Substitutions at the interface of a nanobody with a DUF4258 protein

The target is a DUF4258 domain-containing protein from Methanosarcinales: MNIKQEINLRLNNLKHTIHALKEEASDGITAEQLENALKSGFEVIEEYTDDPRGISCMVLCSIAGKPVHVVCAPHEDALIIITVYIPDASKWTDNYKKRK

The starting binder is a nanobody (VHH): QVQLVESGGGLVQAEGSLRLSCLVSGDAVDNLFMGWYRQAPGKQREFVARILGDIYISYADSVRGRFTISKDNSKKTLYLQMGSLQPEDTAVYYCRLQGADEYWGQGTQVTVSS

The two are predicted to dock like this:
């Protein structure tokens, strides 16, 4: 499974869970900013399961100079945005790519 | 801290039904990626069903039409209703929750006899 390719195919059809919308609002991130950030570049930093119908991942992108982690999953023709947060530097190393 | 506790497994005859429950404890009630996975002896853990954002549901082909995933946020519980059970469904079933961190339960054994 090439999860990065599956994400790239779906960047024009993001669907946000209610939970993700609450987190985006709390951090001052608009849905448009998140979409543009993902289109500008992201790195898959963790993958969860190998089954394509159950696969999800965490990606790192940047919004307004801040690192942002996005937990997402391909679903049909959409990319479902499950949770979004600004990672805590005390819990992450390797430029927010690896858990301490 | 989040903990997941599965229950409802057991021995059932082919064509029977079981309902699995996964009780979520801790602060993760609003996490929106939850799912069920299973592992048969000698096999890798495989996807069974997931629910994203309460409405985006996926099933493995092998269980589609027979199993139903659901959750009750007020009871902090994820469910898997399993119908038309076959011996091939025999496995340890695990509940999974993914937010910023990934959490797994300890598993519940389902055994389907012919």
């Amino acid at each position: 499974m090439n999860i990065k390719q599956e994400i790239n195919l779906r960047l024009n059809n993001l669907k946000h869970t209610i939970h993700a919308l609450k987190e985006e609002a709390s951090d001052g991130i608009t849905a448009e900013q998140l979409e543009n950030a993902l289109k500008s570049g992201f790195e898959v930093i963790e993958e969860y399961t190998d089954d394509p119908r159950g696969i999800s991942c965490m990606v790192l992108c940047s919004i307004a100079g801040k690192p942002v982690h996005v937990v997402c999953a391909p679903h049909e023709d959409a990319l479902i945005i499950i949770t979004v947060y600004i990672p805590d530097a005390s819990k992450w190393t390797d430029n927010y790519k690896k858990r301490k | 801290q989040v903990q997941l506790v599965e229950s409802g497994g057991g021995l059932v005859q082919a064509e029977g039904s079981l309902r699995l429950s996964c009780l979520v404890s801790g602060d993760a009630v609003d996490n929106l990626f939850m799912g069920w996975y299973r592992q048969a002896p000698g096999k890798q853990r495989e996807f069974v069903a997931r629910i994203l954002g309460d409405i985006y549901i996926s099933y493995a082909d092998s269980v589609r039409g027979r199993f139903t995933i659901s959750k009750d946020n007020s009871k902090k519980t994820l469910y898997l209703q399993m119908g038309s059970l076959q011996p091939e469904d025999t496995a340890v079933y695990y509940c999974r929750l993914q937010g910023a961190d990934e959490y797994w339960g300890q598993g519940t054994q389902v055994t389907v006899s012919s």

The site spans target strand residues such as His75, Ile80 and Ile82, helical His19, and loop residues including Tyr48 and the stretch from Arg53 to Ser56. Numbering is sequential along each chain, rather than by an antibody scheme. All structures and binding outcomes here come from computation, not measurement. Each round alters the reference, the best binder so far.

Round 1 introduces Tyr56Leu/Gln98Met/Ala100Leu. Binder Tyr56, in CDR2, rests against target Lys15, His75 and Ile80, while in CDR3 Gln98 meets target Tyr48, and Ala100 lies on Tyr85 and hydrogen-bonds through backbone to Arg99. These substitutions yield a much looser predicted binder, with no reliable pose. Leucine may be a poor replacement for the broad ring at 56, or too bulky at 100.

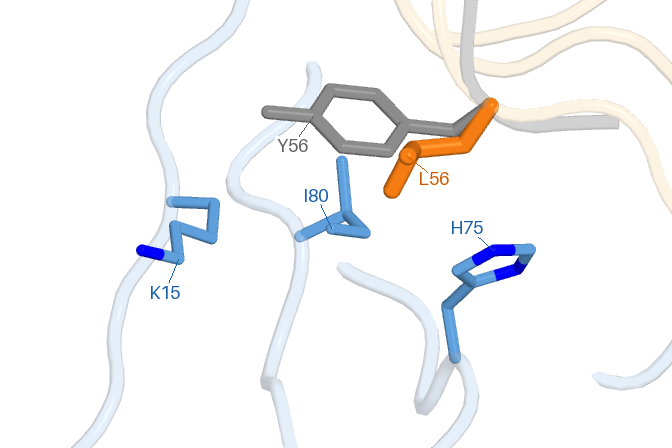
Tyr56Leu overlaid on the earlier pose near Lys15, His75 and Ile80, with the old side chain gray, the new orange and target residues blue. These views use one predicted model apiece and draw its polar contacts as dashes; the text goes by what most predictions agree on, which may be fewer bonds.

Round 2 tests Asn31Tyr/Leu52Met/Ser58Leu. Binder Asn31 grazes target His19, Leu52 lies against Ile80, and Ser58 hydrogen-bonds to His75. The modelled hold on the target loosens sharply, and the binder's placement becomes uncertain. Leucine cannot supply the serine's hydrogen bond, although either accompanying change could matter as much.

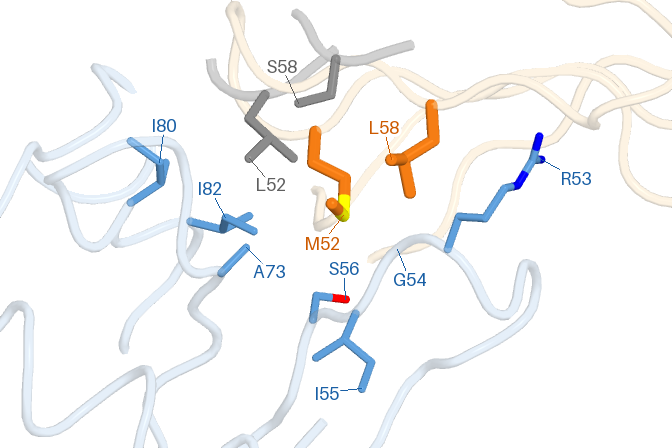
Leu52Met and Ser58Leu near target Arg53, Ile80 and Ile82.

Round 3 combines Leu32Asn/Arg50Phe/Leu52Ile. Binder Leu32 contacts target His19 and Leu52 contacts Ile80, while Arg50 hydrogen-bonds to the backbone of Arg53, Ile55 and Pro74. Predicted affinity falls far below the reference, and no dependable pose emerges. Arginine can donate to several backbone carbonyls at once and phenylalanine to none, making that exchange a plausible cause.

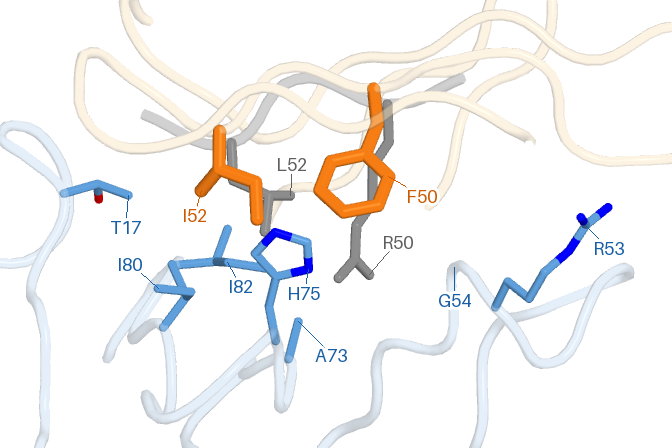
Arg50Phe and Leu52Ile near target Arg53, Gly54 and Ile80.

Round 4 applies Leu32Asn/Gln98Ile/Glu102Gln. Binder Leu32 sits against target His19, Gln98 lies on Tyr48, and Glu102 only brushes that tyrosine. Computationally, this variant binds far more favorably and becomes the reference. Asn32 keeps the His19 contact and adds hydrogen bonds to target Thr17 and the Ile82 backbone, while Ile98 and Gln102 both pack against Tyr48. Binder Asp30 now engages His19 and Arg50 bonds to the Gly54 backbone, though Tyr37 loses its contacts and Ser58 its bond to His75. The amide at 32 probably satisfies polar groups that leucine cannot, but its contribution cannot be separated from the fuller cover of Tyr48.

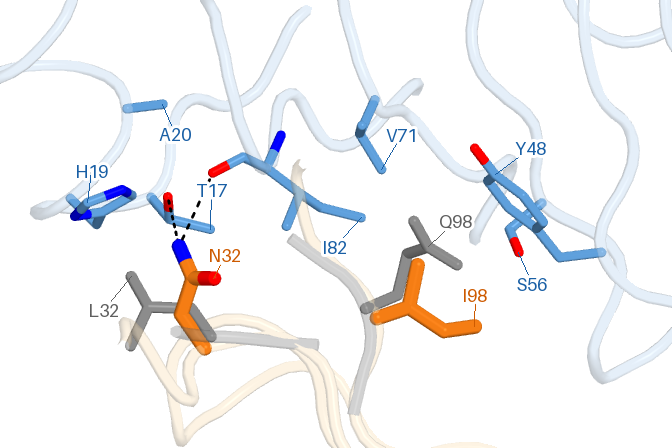
Leu32Asn and Gln98Ile with target Thr17, His19, Tyr48 and Ile82.

Round 5 makes Ala28Asn/Asp30Ser/Tyr56Phe/Asp101Phe. Binder Ala28 has no steady contact, Asp30 hydrogen-bonds to target His19, Tyr56 covers Lys15, His75 and Ile80, and Asp101 forms a salt bridge with Arg99. The combination improves predicted binding and is carried forward as the reference. Asn28 remains disengaged, Ser30 and Phe56 preserve their predecessors' contacts, and Phe101 merely skims Arg99. Binder Tyr37 and Arg96 gain hydrogen bonds to target Thr49, which may help. Both the salt bridge and the hydroxyl at 56 appear dispensable in this setting.

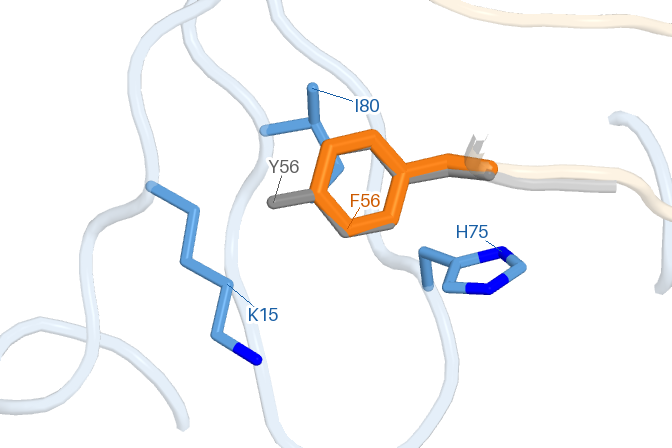
Tyr56Phe beside target Lys15, His75 and Ile80.

Round 6 examines Asn32His/Leu52Phe/Phe56Thr. Binder Asn32 bonds to target Thr17 and the Ile82 backbone, Leu52 contacts Ile80 and Ile82, and Phe56 spans Lys15, His75 and Ile80. Placed in the reference, these changes shift computed binding strongly for the worse. His32 engages only His19, Phe52 meets Ala73, His75 and Ile80, and Thr56 retains only His75. Despite new contacts from binder Asp54, the loss of the asparagine's bonds and of the ring at 56 probably weakens the fit.

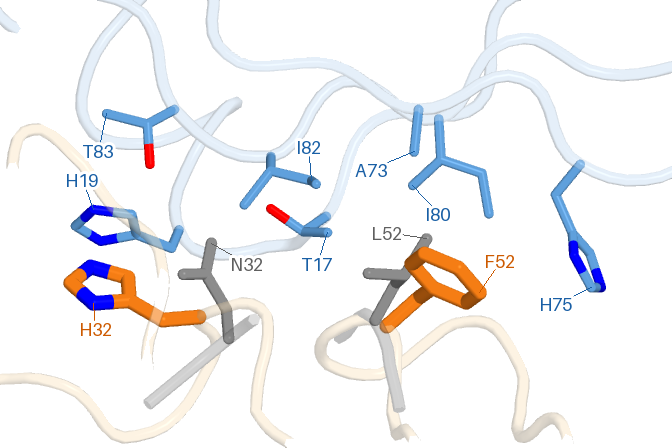
Leu52Phe and Asn32His with target Thr17, His19, His75 and Ile80.

Round 7 introduces Asn32Ser/Phe56Arg/Arg96Leu/Ile98Val. Besides Asn32 and Phe56, with the contacts just described, this replaces binder Arg96, which hydrogen-bonds to target Thr49 and the Tyr48 backbone, and Ile98, which lies on Tyr48. The result is a far looser predicted binder without a trustworthy pose. Leucine removes the hydrogen-bond donors at 96, and Arg56 could bring positive charge near target Lys15.

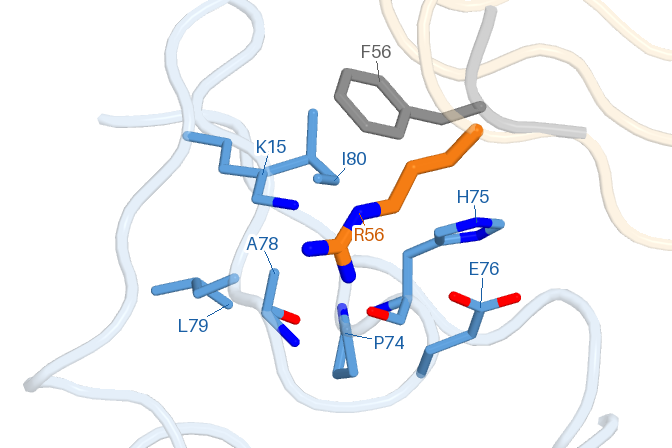
Phe56Arg overlaid on the earlier pose near target Lys15, His75 and Ile80.

Round 8 tests Arg50Ser/Ile98Leu/Ala100Thr/Phe101Val. Binder Arg50 bonds to the backbone of target Gly54, Ile55 and Pro74, Ile98 and Ala100 meet Tyr48 and Tyr85 respectively, and Phe101 skims Arg99. The modelled hold loosens greatly, leaving the orientation unresolved. Serine is polar but probably too short to bridge the backbone groups that arginine reaches.

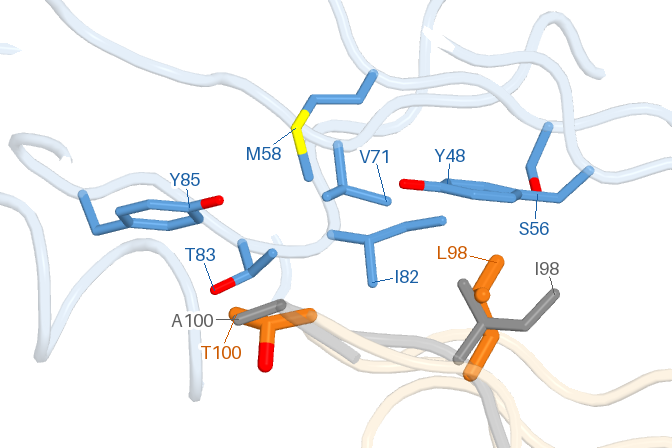
Ala100Thr and Ile98Leu near target Tyr48 and Tyr85.

Round 9 combines Leu52Tyr/Phe56Tyr/Ile57Met/Arg96Lys. Binder Leu52 and Phe56 share target Ile80, Ile57 grazes His75, and Arg96 holds Tyr48 and Thr49. Predicted affinity drops steeply, with no convincing pose. Tyr56 was compatible with the earlier references, so suspicion falls more on bulk at 52 or on Lys96, which keeps the charge but lacks arginine's flat array of donors.

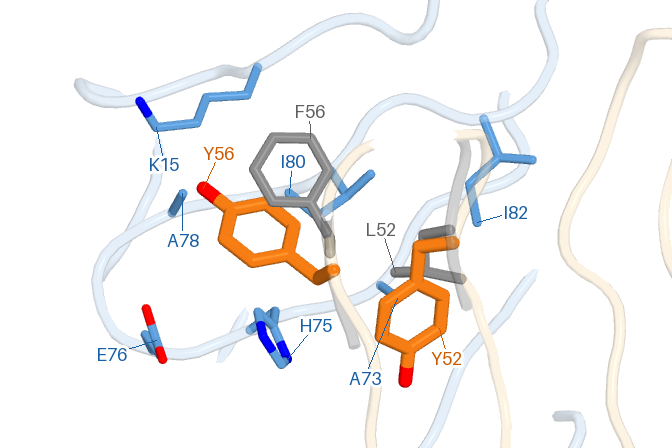
Leu52Tyr and Phe56Tyr near target Lys15, His75, Ile80 and Ile82.

Round 10 applies Arg50Thr/Tyr59Phe/Gly99Lys/Phe101Tyr. Binder Arg50 grips the target backbone, whereas the others touch lightly: Tyr59 at target Arg53, Gly99 at Tyr48, Met58, Val71 and Thr83, and Phe101 at Arg99. In the calculation, the variant binds much less favorably and finds no settled position. Threonine probably lacks the reach of Arg50, and lysine may not fit where glycine already approaches the target.

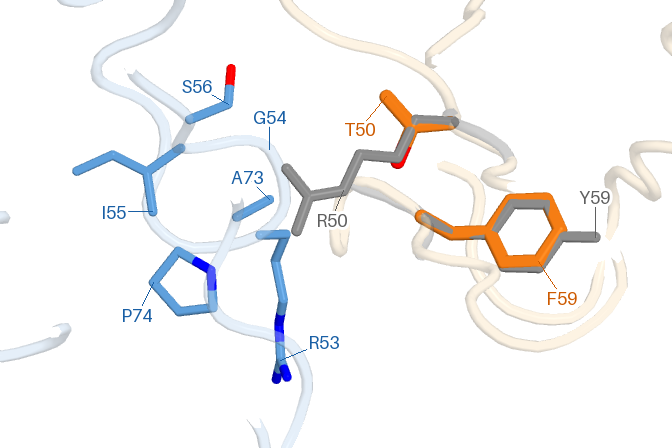
Arg50Thr and Tyr59Phe overlaid on the earlier pose near target Arg53, Gly54, Ile55 and Pro74.

Round 11 makes Asn32Asp/Arg50Tyr/Leu52Asp/Arg96Val. Binder Asn32, Arg50 and Arg96 all hydrogen-bond to target backbone, and Leu52 lies against Ile80 and Ile82. The set severely worsens expected binding, and no pose can be trusted. Aspartate cannot donate as asparagine does and suits a pair of isoleucines poorly, which probably compounds the removal of both arginines.

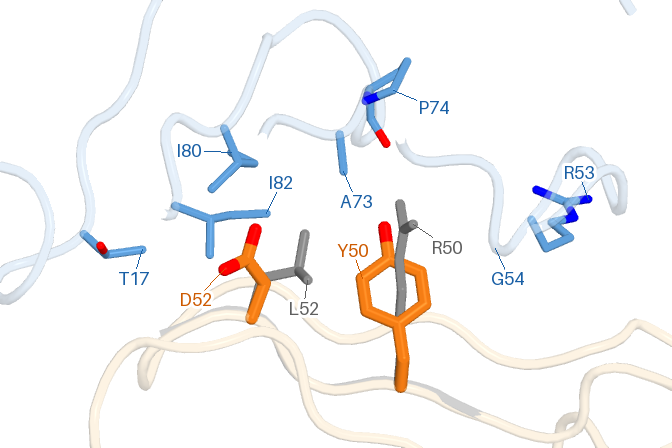
Arg50Tyr and Leu52Asp overlaid on the earlier pose near target Gly54, Pro74, Ile80 and Ile82.

Round 12 examines Asn32Tyr/Leu52Phe/Ile57Phe/Phe101Arg. Binder Asn32 links target Thr17, His19 and Ile82, Leu52 meets Ile80 and Ile82, and Ile57 and Phe101 brush His75 and Arg99 respectively. Computed binding shifts far in the unfavorable direction, and the binder moves on the target. Tyr32 now lies against Met58, Val71 and Thr83, Phe52 extends to Ala73 and His75, Phe57 remains marginal, and Arg101 has no steady partner. As in round 6, binder contacts from Ser30, Tyr37 and Phe47 are lost, suggesting that rings at 32 and 52 gain packing at the expense of the surrounding fit.

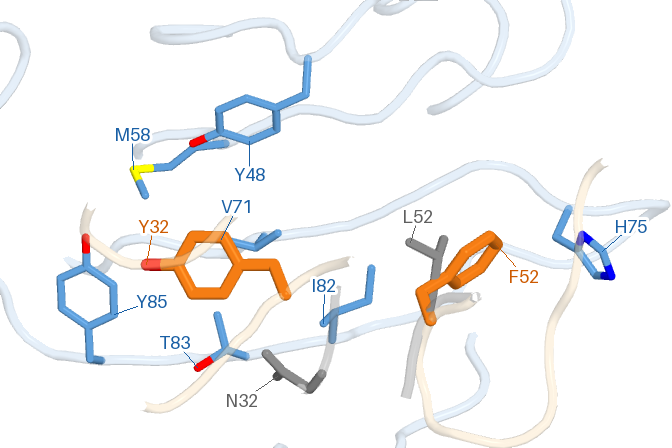
Asn32Tyr and Leu52Phe near target Met58, Val71, His75 and Thr83, with the old binder overlaid on the new pose.

Round 13 introduces Gly53Ala/Arg96Gly/Gly99Ser. Binder Gly53 grazes target Thr17, Arg96 bonds to Tyr48 and Thr49, and Gly99 lies close to Val71 and Thr83. These changes yield a much looser modelled binder of uncertain placement. Deleting the arginine side chain is a likely cause, although the glycines may also permit loop conformations that other residues resist.

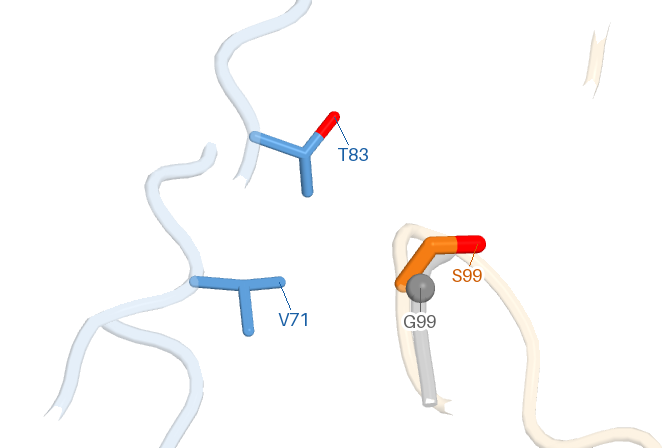
Gly99Ser beside target Val71 and Thr83.

Round 14 tests Phe33Leu/Arg50Thr/Ser58His/Ile98Tyr. Binder Phe33 rests on target Ser56, Val71 and Ile82, Arg50 and Ser58 hydrogen-bond to the backbone around Gly54, and Ile98 meets Tyr48. The predicted hold weakens greatly, and no reliable pose remains. Thr50 again lacks the arginine's reach, and Leu33 may underfill a largely nonpolar patch.

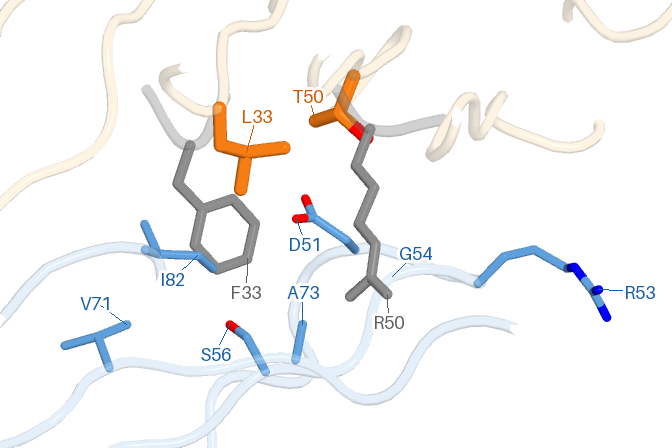
Arg50Thr and Phe33Leu near target Gly54, Ser56, Val71 and Ile82.

Round 15 combines Asn32Lys/Phe33Tyr/Ile57Pro/Tyr59Asn. Binder Asn32 and Phe33 both engage target Ile82, while Ile57 and Tyr59 lightly touch His75 and Arg53 respectively. Expected affinity is far below the reference, with the pose undetermined. Lysine probably cannot reproduce the compact bonding of Asn32, and proline may distort the strand leaving CDR2.

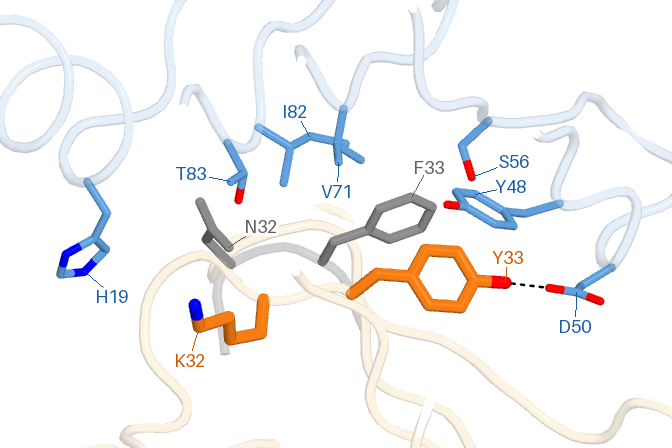
Phe33Tyr and Asn32Lys near target His19, Ser56, Val71 and Ile82.

Round 16 applies Gly53Tyr/Tyr59Gln/Arg96Tyr/Ile98Val. Binder Gly53 and Tyr59 skim target Thr17 and Arg53 respectively, while Arg96 and Ile98 flank Tyr48. Computationally, the variant binds far worse and has no credible pose. A ring at 53 may crowd the interface, and Tyr96 is unlikely to reproduce the arginine's hydrogen bonds.

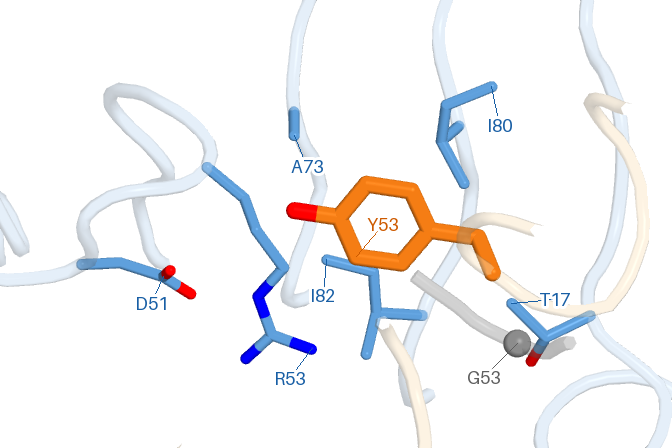
Gly53Tyr near target Thr17, Ile80 and Ile82.

The best design is that of round 5, carrying Ala28Asn/Asp30Ser/Leu32Asn/Tyr56Phe/Gln98Ile/Asp101Phe/Glu102Gln. It has a confidently modelled interface and is predicted to bind far better than the starting nanobody: QVQLVESGGGLVQAEGSLRLSCLVSGDNVSNNFMGWYRQAPGKQREFVARILGDIFISYADSVRGRFTISKDNSKKTLYLQMGSLQPEDTAVYYCRLIGAFQYWGQGTQVTVSS

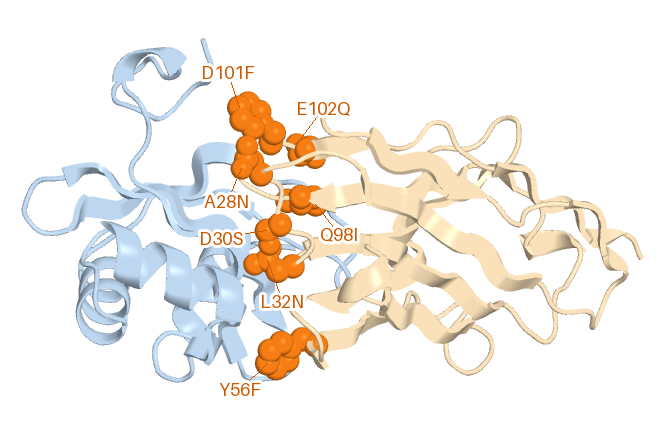
The final complex, with the target pale blue, the binder pale orange and side chains that differ from the start as orange spheres.

Because substitutions always come in groups, preferences at single positions remain inferences. The predictions favor a binder that hydrogen-bonds to the target's exposed backbone: Arg50 to Gly54, Ile55 and Pro74, Arg96 to Tyr48, and Asn32 to Ile82, with the last two also bonding to Thr49 and Thr17 respectively. Around these, they favor nonpolar side chains of matched size, with binder Phe33 and Leu52 over target Val71, Ile80 and Ile82, an aromatic ring at 56 against Lys15 and His75, and Ile98 with Gln102 on Tyr48. Binder Ser30 at target His19, Ala100 at Tyr85, and the framework residues Phe47 and Asp61 at Arg53 complete the rim, while an acid at binder position 101 appears unnecessary. The changes to avoid, on these predictions, are replacing Arg50, Arg96 or Asn32, putting a ring or a charge at 52, removing the ring at 56, and enlarging the binder's glycines at 53 and 99.